The starting design is a helical minibinder of 75 residues with no settled way of sitting on its target, a BLUF domain-containing protein from Pirellulales. The model cannot place it with confidence, so at the outset none of its side chains can be assigned a partner. Every structure and binding effect described here, however reasonable it looks, is computed and not measured.

The target sequence, which may be a single domain of the protein: MLKQVLYSSTANTDITMRDVLEIIRVSHNRNSKSGLTGGLLFLDGYFYQLLEGIPSDVDAAMQRIQRDWRHHDVHVRRQQRVTSPVFTDDWMALRSDAQIPTEVLQEYHYQPGMPAERYQADDLFAFLIACFENELHQQMVH

The starting binder sequence: MEESERRLDDSQALLLFRILQYLSPKDAFLILNVDELPGVREIARRRLEEAARRYMADHGPSPAVMEAVRIYFAR

Each round makes one or more substitutions in the working design, meaning the best binder so far, and is judged against it.

Round 1 makes Asp10Met in the binder's second helix, and the change is predicted to diminish binding. A short, negatively charged side chain gives way to a flexible, nonpolar one. Neither version docks reliably, so the loss cannot be traced to any particular contact.

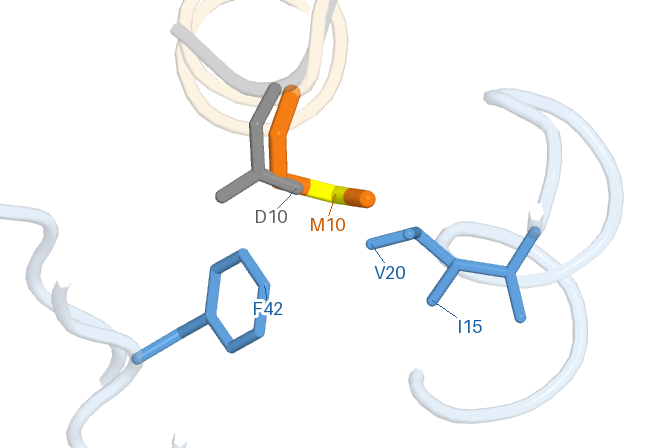
Asp10Met near target Ile15, Val20 and Phe42, with the old binder laid onto the new pose; in all close-ups the old side chain is gray, the new one orange and target residues blue. Only one of the repeated predictions is pictured each time, with dashes for its possible hydrogen bonds; the text follows the consensus of the predictions, so the two can differ.

In round 2, Arg18Ala, also in the second helix, makes the modelled interaction weaker. Alanine has neither the reach nor the positive charge of arginine, but with the binder's placement still uncertain, it is unclear whether either matters here.

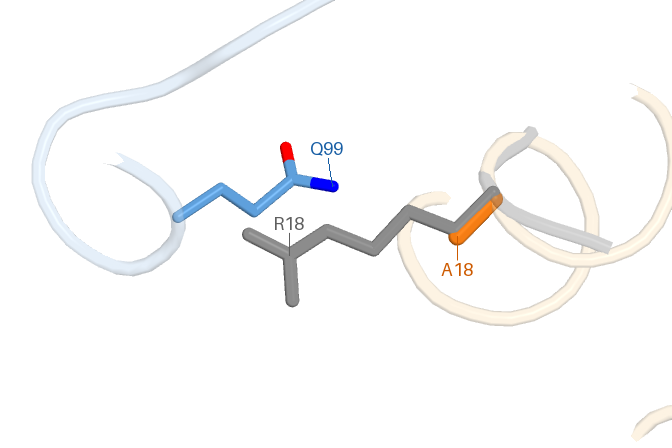
Arg18Ala beside target Gln99, with the old binder superimposed on the new pose.

Round 3 brings Tyr55Asp to the fourth helix, and the result is less likely to bind, by the model. Exchanging an aromatic ring for a small acid that is poorly suited to helices might unsettle the binder's own fold. There is no dependable pose to offer an explanation at the interface.

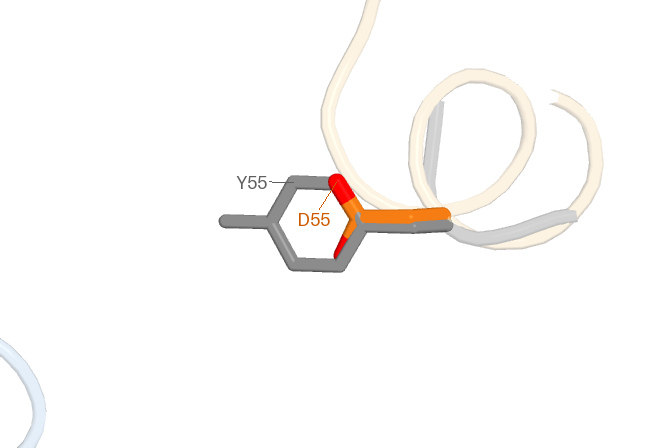
Tyr55Asp, with the old binder laid onto the new pose and no target residue near enough to draw.

With Gln21Glu in round 4, the modelled interaction gets weaker. This second-helix side chain keeps nearly the same shape while gaining a negative charge. The charge may be unwelcome, although the complex remains too ill-defined to say why.

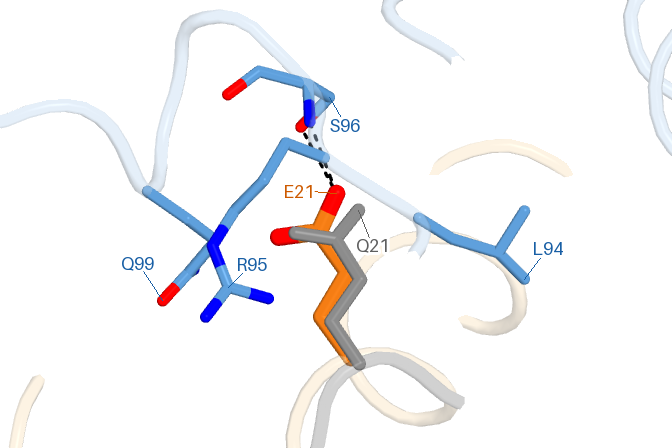
Gln21Glu with target Leu94, Arg95, Ser96 and Gln99.

Round 5 combines Asp10Gln, Ala13Trp and Gln21Glu, which together are predicted to diminish binding. The second helix loses one acid, gains another and takes on a bulky ring, without finding a definite place on the target. No single substitution can be blamed, and the starting sequence remains the working design.

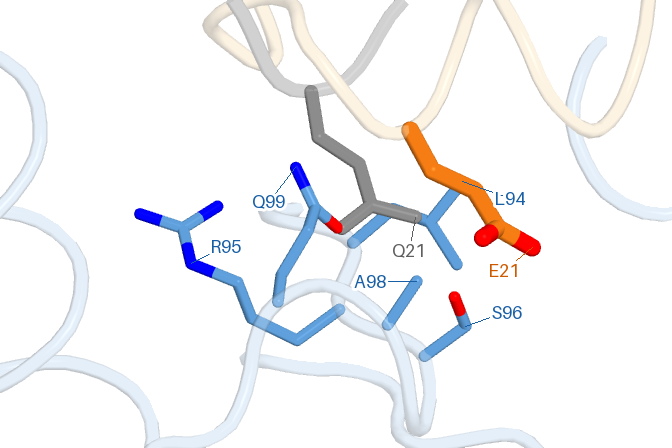
Gln21Glu, one of the round's three substitutions, with target Leu94, Arg95, Ser96, Ala98 and Gln99.

Round 6 makes Glu5Ala in the first helix, and the modelled interface improves greatly. The binder now has a credible pose, in which Ala5 only grazes target Arg18. So slight a contact hardly explains so large a gain. More plausibly, the benefit comes from removing an acid near target Glu22, or from alanine's strong preference for a helix. Ala5 is carried forward.

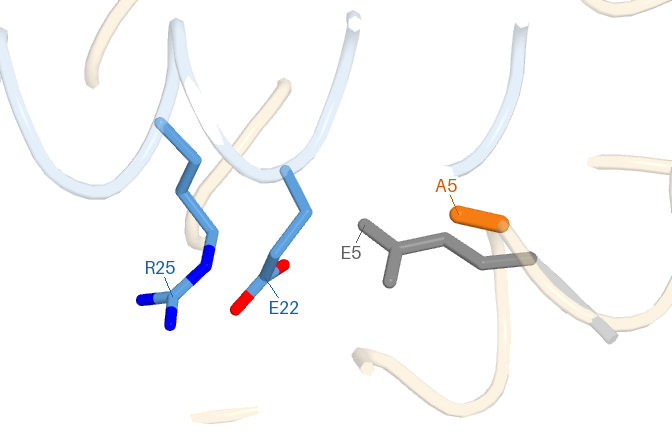
Glu5Ala near target Glu22 and Arg25.

At the same position, Ala5Trp in round 7 leaves the binder less likely to bind, by the model. The indole lies against target Arg18, Glu22 and Arg25, and new salt bridges join binder Glu3 to target Arg25 and binder Arg6 to target Glu22. These added contacts do not account for a loss. One possibility is that a large ring shields the charged patch from water at a cost the exposed ion pairs cannot repay. Alanine stays.

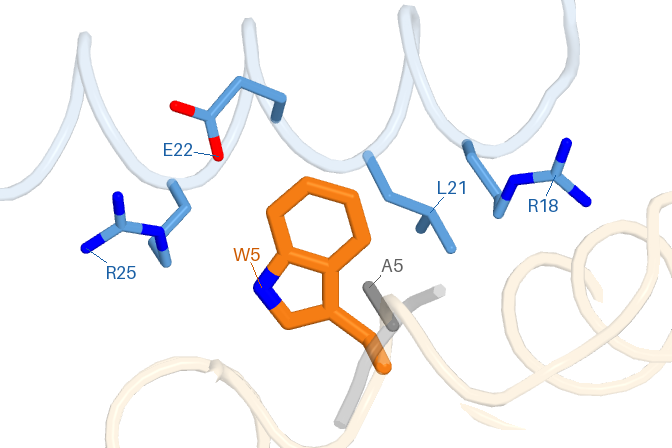
Ala5Trp among target Arg18, Leu21, Glu22 and Arg25.

Pro25Ser, made in the third helix in round 8, is predicted to boost binding. Proline simply rests against target Asp90. Serine hydrogen-bonds to Asp90 through both its backbone and its side chain, lies against Asp90 and Trp91, and bonds to the target backbone at Trp91 and Met92. Nearby, binder Ala28 comes into contact with target His28. Proline has neither a backbone NH nor a hydroxyl, so the gain probably reflects serine's ability to satisfy the polar groups of this target loop. Ser25 joins the working design.

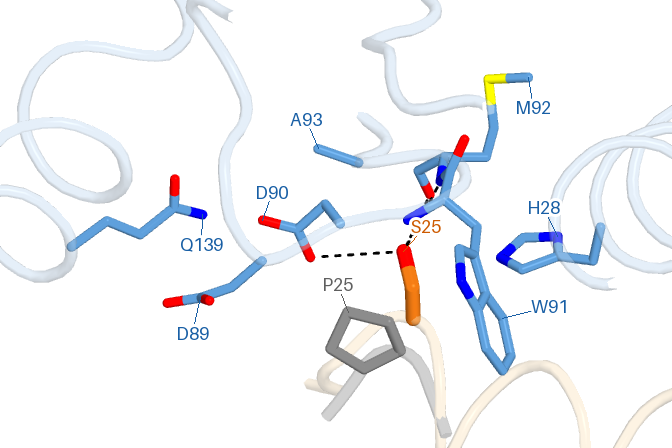
Pro25Ser with target His28 and the stretch from Asp89 to Ala93.

Round 9 tries Ser24Lys in the adjoining binder loop, and predicted binding is essentially unchanged. Serine only brushes target Asp90, whereas lysine reaches target Glu135 to form a salt bridge, and binder Ser25 gains a hydrogen bond to target His28. The new bonds may just offset the cost of immobilizing a long, well-hydrated side chain. The working design keeps Ser24.

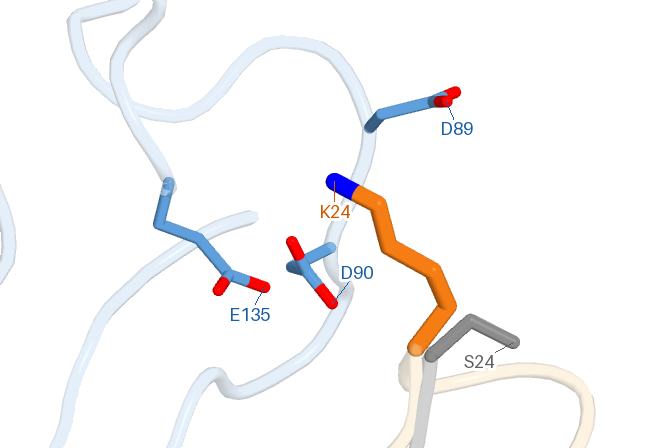
Ser24Lys with target Asp89, Asp90 and Glu135.

In round 10, Phe17Gln in the second helix causes the modelled interface to deteriorate sharply. The phenyl ring nestles among target Met17, Ile24, Phe42 and Ser96, a largely nonpolar group. Glutamine leaves these partners, touching target Leu94 and hydrogen-bonding to Gln99 instead. Binder Ala13 and Gln21 pick up contacts, but binder Arg18 parts from target Ala98, and Ser25 loses its packing and side-chain hydrogen bond with target Asp90. Phe17 thus appears to be a hydrophobic anchor that also positions other parts of the binder, and it is retained.

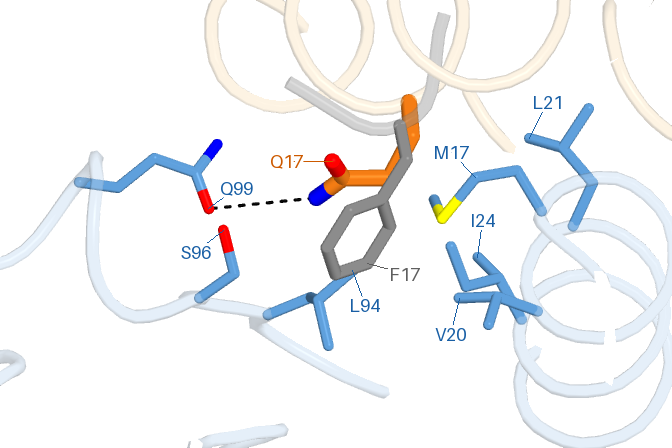
Phe17Gln amid target Met17, Val20, Leu21, Ile24, Leu94, Ser96 and Gln99.

Round 11 introduces Gln21Gly, and the modelled interaction gets stronger. Glutamine lies against target Leu94, Arg95 and Gln99, while glycine makes a backbone hydrogen bond to Arg95. Binder Tyr55 and His59, in the fourth helix, now reach target Ala98, although binder Ala28 eases away from target His28. Glycine usually destabilizes a helix, so the gain suggests that removing bulk here lets the surfaces approach more closely. Gly21 is adopted.

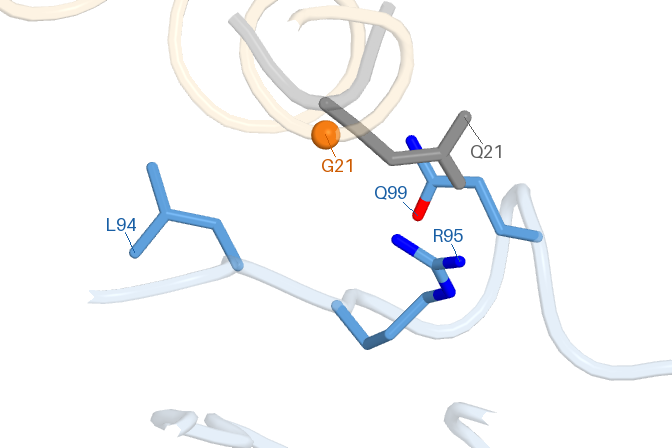
Gln21Gly facing target Leu94, Arg95 and Gln99.

Ala5Glu in round 12 restores the starting residue and is predicted to diminish binding. Alanine's light touch on target Arg18 disappears, and glutamate finds no lasting partner. Binder Met1 also loses target Arg18, while binder Glu2 loses its packing and salt bridge with target Arg25. In keeping with round 6, an acid here seems to disturb the seating of the binder's N-terminal end. The working design holds on to Ala5.

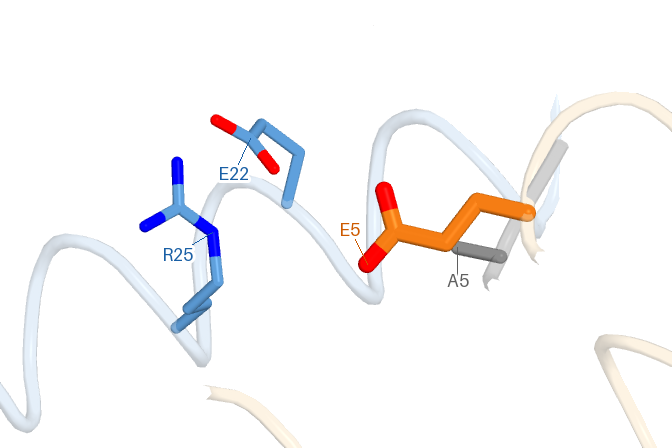
Ala5Glu near target Glu22 and Arg25.

Round 13 makes Glu2Ser, Gly21Ala and Ala28Ile together, and the modelled interface improves. Ser2, in the N-terminal loop, gives up the salt bridge and packing with target Arg25 and only skims Glu22. Ala21 trades glycine's backbone hydrogen bond for contact with target Leu94 and Arg95. In the third helix, where alanine scarcely reaches target His28, Ile28 presses against both His28 and Leu94. Binder Phe17 also meets Leu94, and Ser25 gains a hydrogen bond to His28. Fuller nonpolar packing around target Leu94 is a reasonable explanation, but the contribution of each substitution cannot be separated. All three are carried forward.

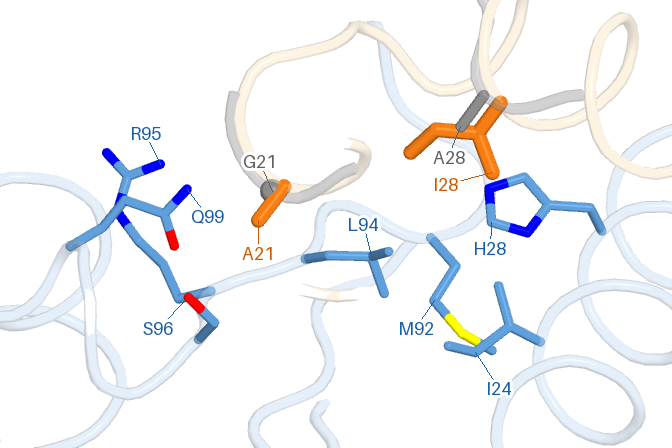
Gly21Ala and Ala28Ile with target Ile24, His28, Met92, Leu94, Arg95, Ser96 and Gln99.

After Ser25Gln in round 14, the binder is far less likely to bind, by the model. Glutamine keeps the hydrogen bonds to target His28 and Asp90 and to the backbone of Trp91 and Met92, and even adds packing against His28. However, the bond from its own backbone to Asp90 is gone. Binder Phe17, Ala21 and Lys26 also lose contact with target Leu94, Arg95 and Trp91, respectively. The longer side chain probably reaches the same partners only by holding the surfaces apart. Ser25 remains.

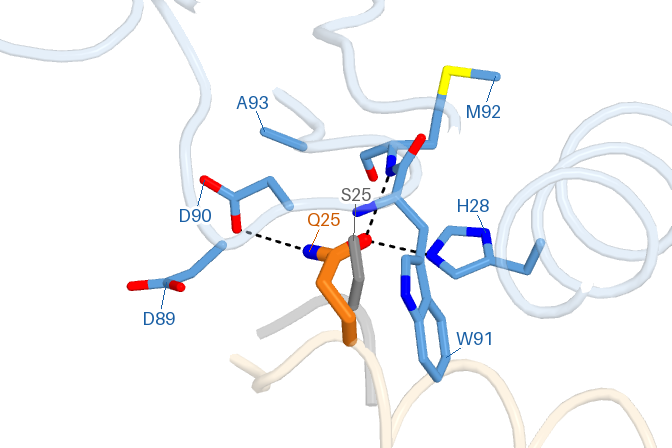
Ser25Gln beside target His28 and residues Asp89 through Ala93.

Round 15 makes Asp10Glu, and the modelled interaction holds about level. Both acids lie against target Met17 and hydrogen-bond to its backbone, and glutamate also touches Thr16. A backbone hydrogen bond to target Gln99 passes from binder Arg18 to Ala21. The site seems to accept a carboxylate at either length, which would fit the poorer showing of methionine in round 1, though that variant has no reliable pose. Asp10 is kept.

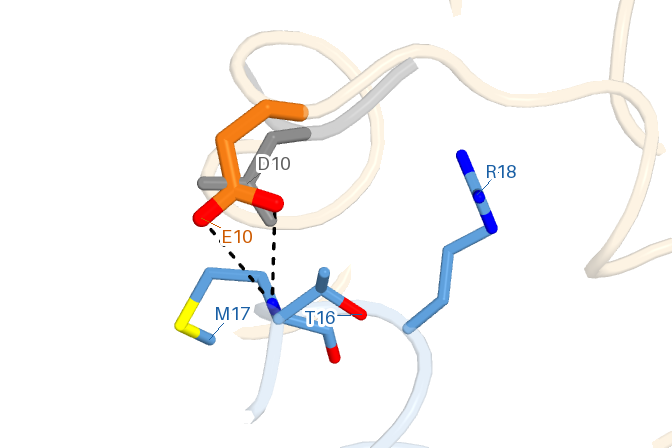
Asp10Glu with target Thr16, Met17 and Arg18.

Leu8Phe, made in round 16 in the loop between the first two helices, is predicted to diminish binding. Both residues hydrogen-bond to target Arg18 through their own backbone, so the contacts leave the difference unexplained. The ring may simply fit the loop less comfortably, and Leu8 stays.

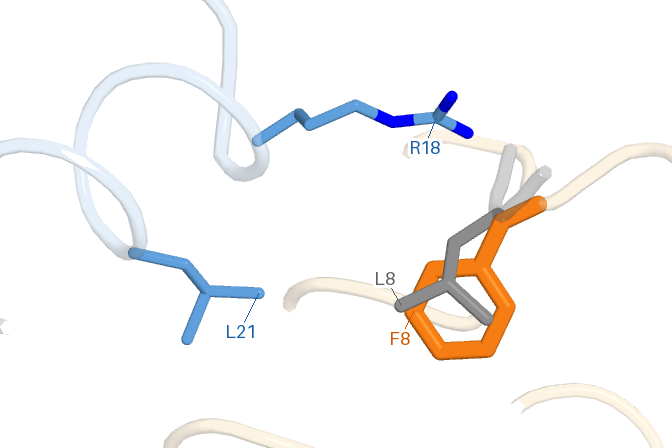
Leu8Phe near target Arg18 and Leu21.

The best design overall is the one from round 13, which differs from the start by Glu2Ser, Glu5Ala, Gln21Ala, Pro25Ser and Ala28Ile. By the model it is far more likely to bind than the starting design, and its interface is predicted with confidence.

Its sequence: MSESARRLDDSQALLLFRILAYLSSKDIFLILNVDELPGVREIARRRLEEAARRYMADHGPSPAVMEAVRIYFAR

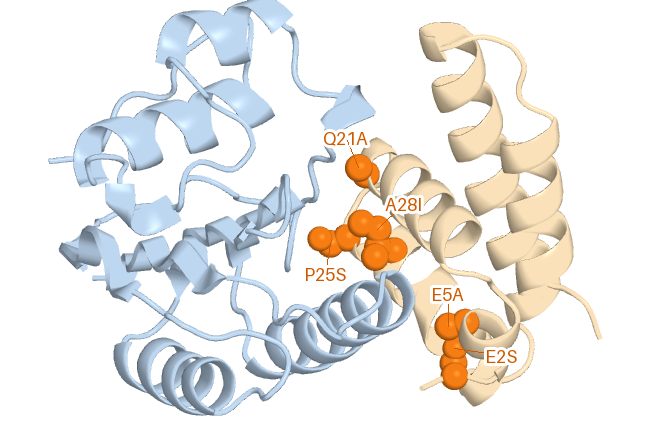
The whole final complex, with the target pale blue, the binder pale orange and the side chains that differ from the start as orange spheres.

The predictions favor a binder whose second and third helices carry most of the interface, with a nonpolar center flanked by hydrogen bonds. At binder position 17 they favor a large hydrophobic side chain, phenylalanine, set against target Met17, Ile24, Phe42 and Leu94. Binder Ala13, Leu14, Leu16, Phe29 and Leu32 extend the packing, as does Ile28, whose support comes only from a combined substitution. Position 25 is best served by a small polar residue with a free backbone NH, such as serine, bonding to the target loop from Asp90 to Met92. Position 21 favors glycine or alanine, close to target Leu94 and Arg95, and position 10 takes either acid against the backbone of target Met17. Binder Arg18 is worth keeping, plausibly for its salt bridge with target Asp97, and at the rim alanine is preferred at position 5.

The changes to avoid, by the same predictions, are a polar replacement for Phe17, proline or a long side chain at position 25, glutamine or glutamate at 21, an acid or a bulky ring at 5, and phenylalanine at 8. Extra salt bridges at the edge bring no predicted gain in these variants. The modelled interface responds better to side chains sized to let the two surfaces sit close together.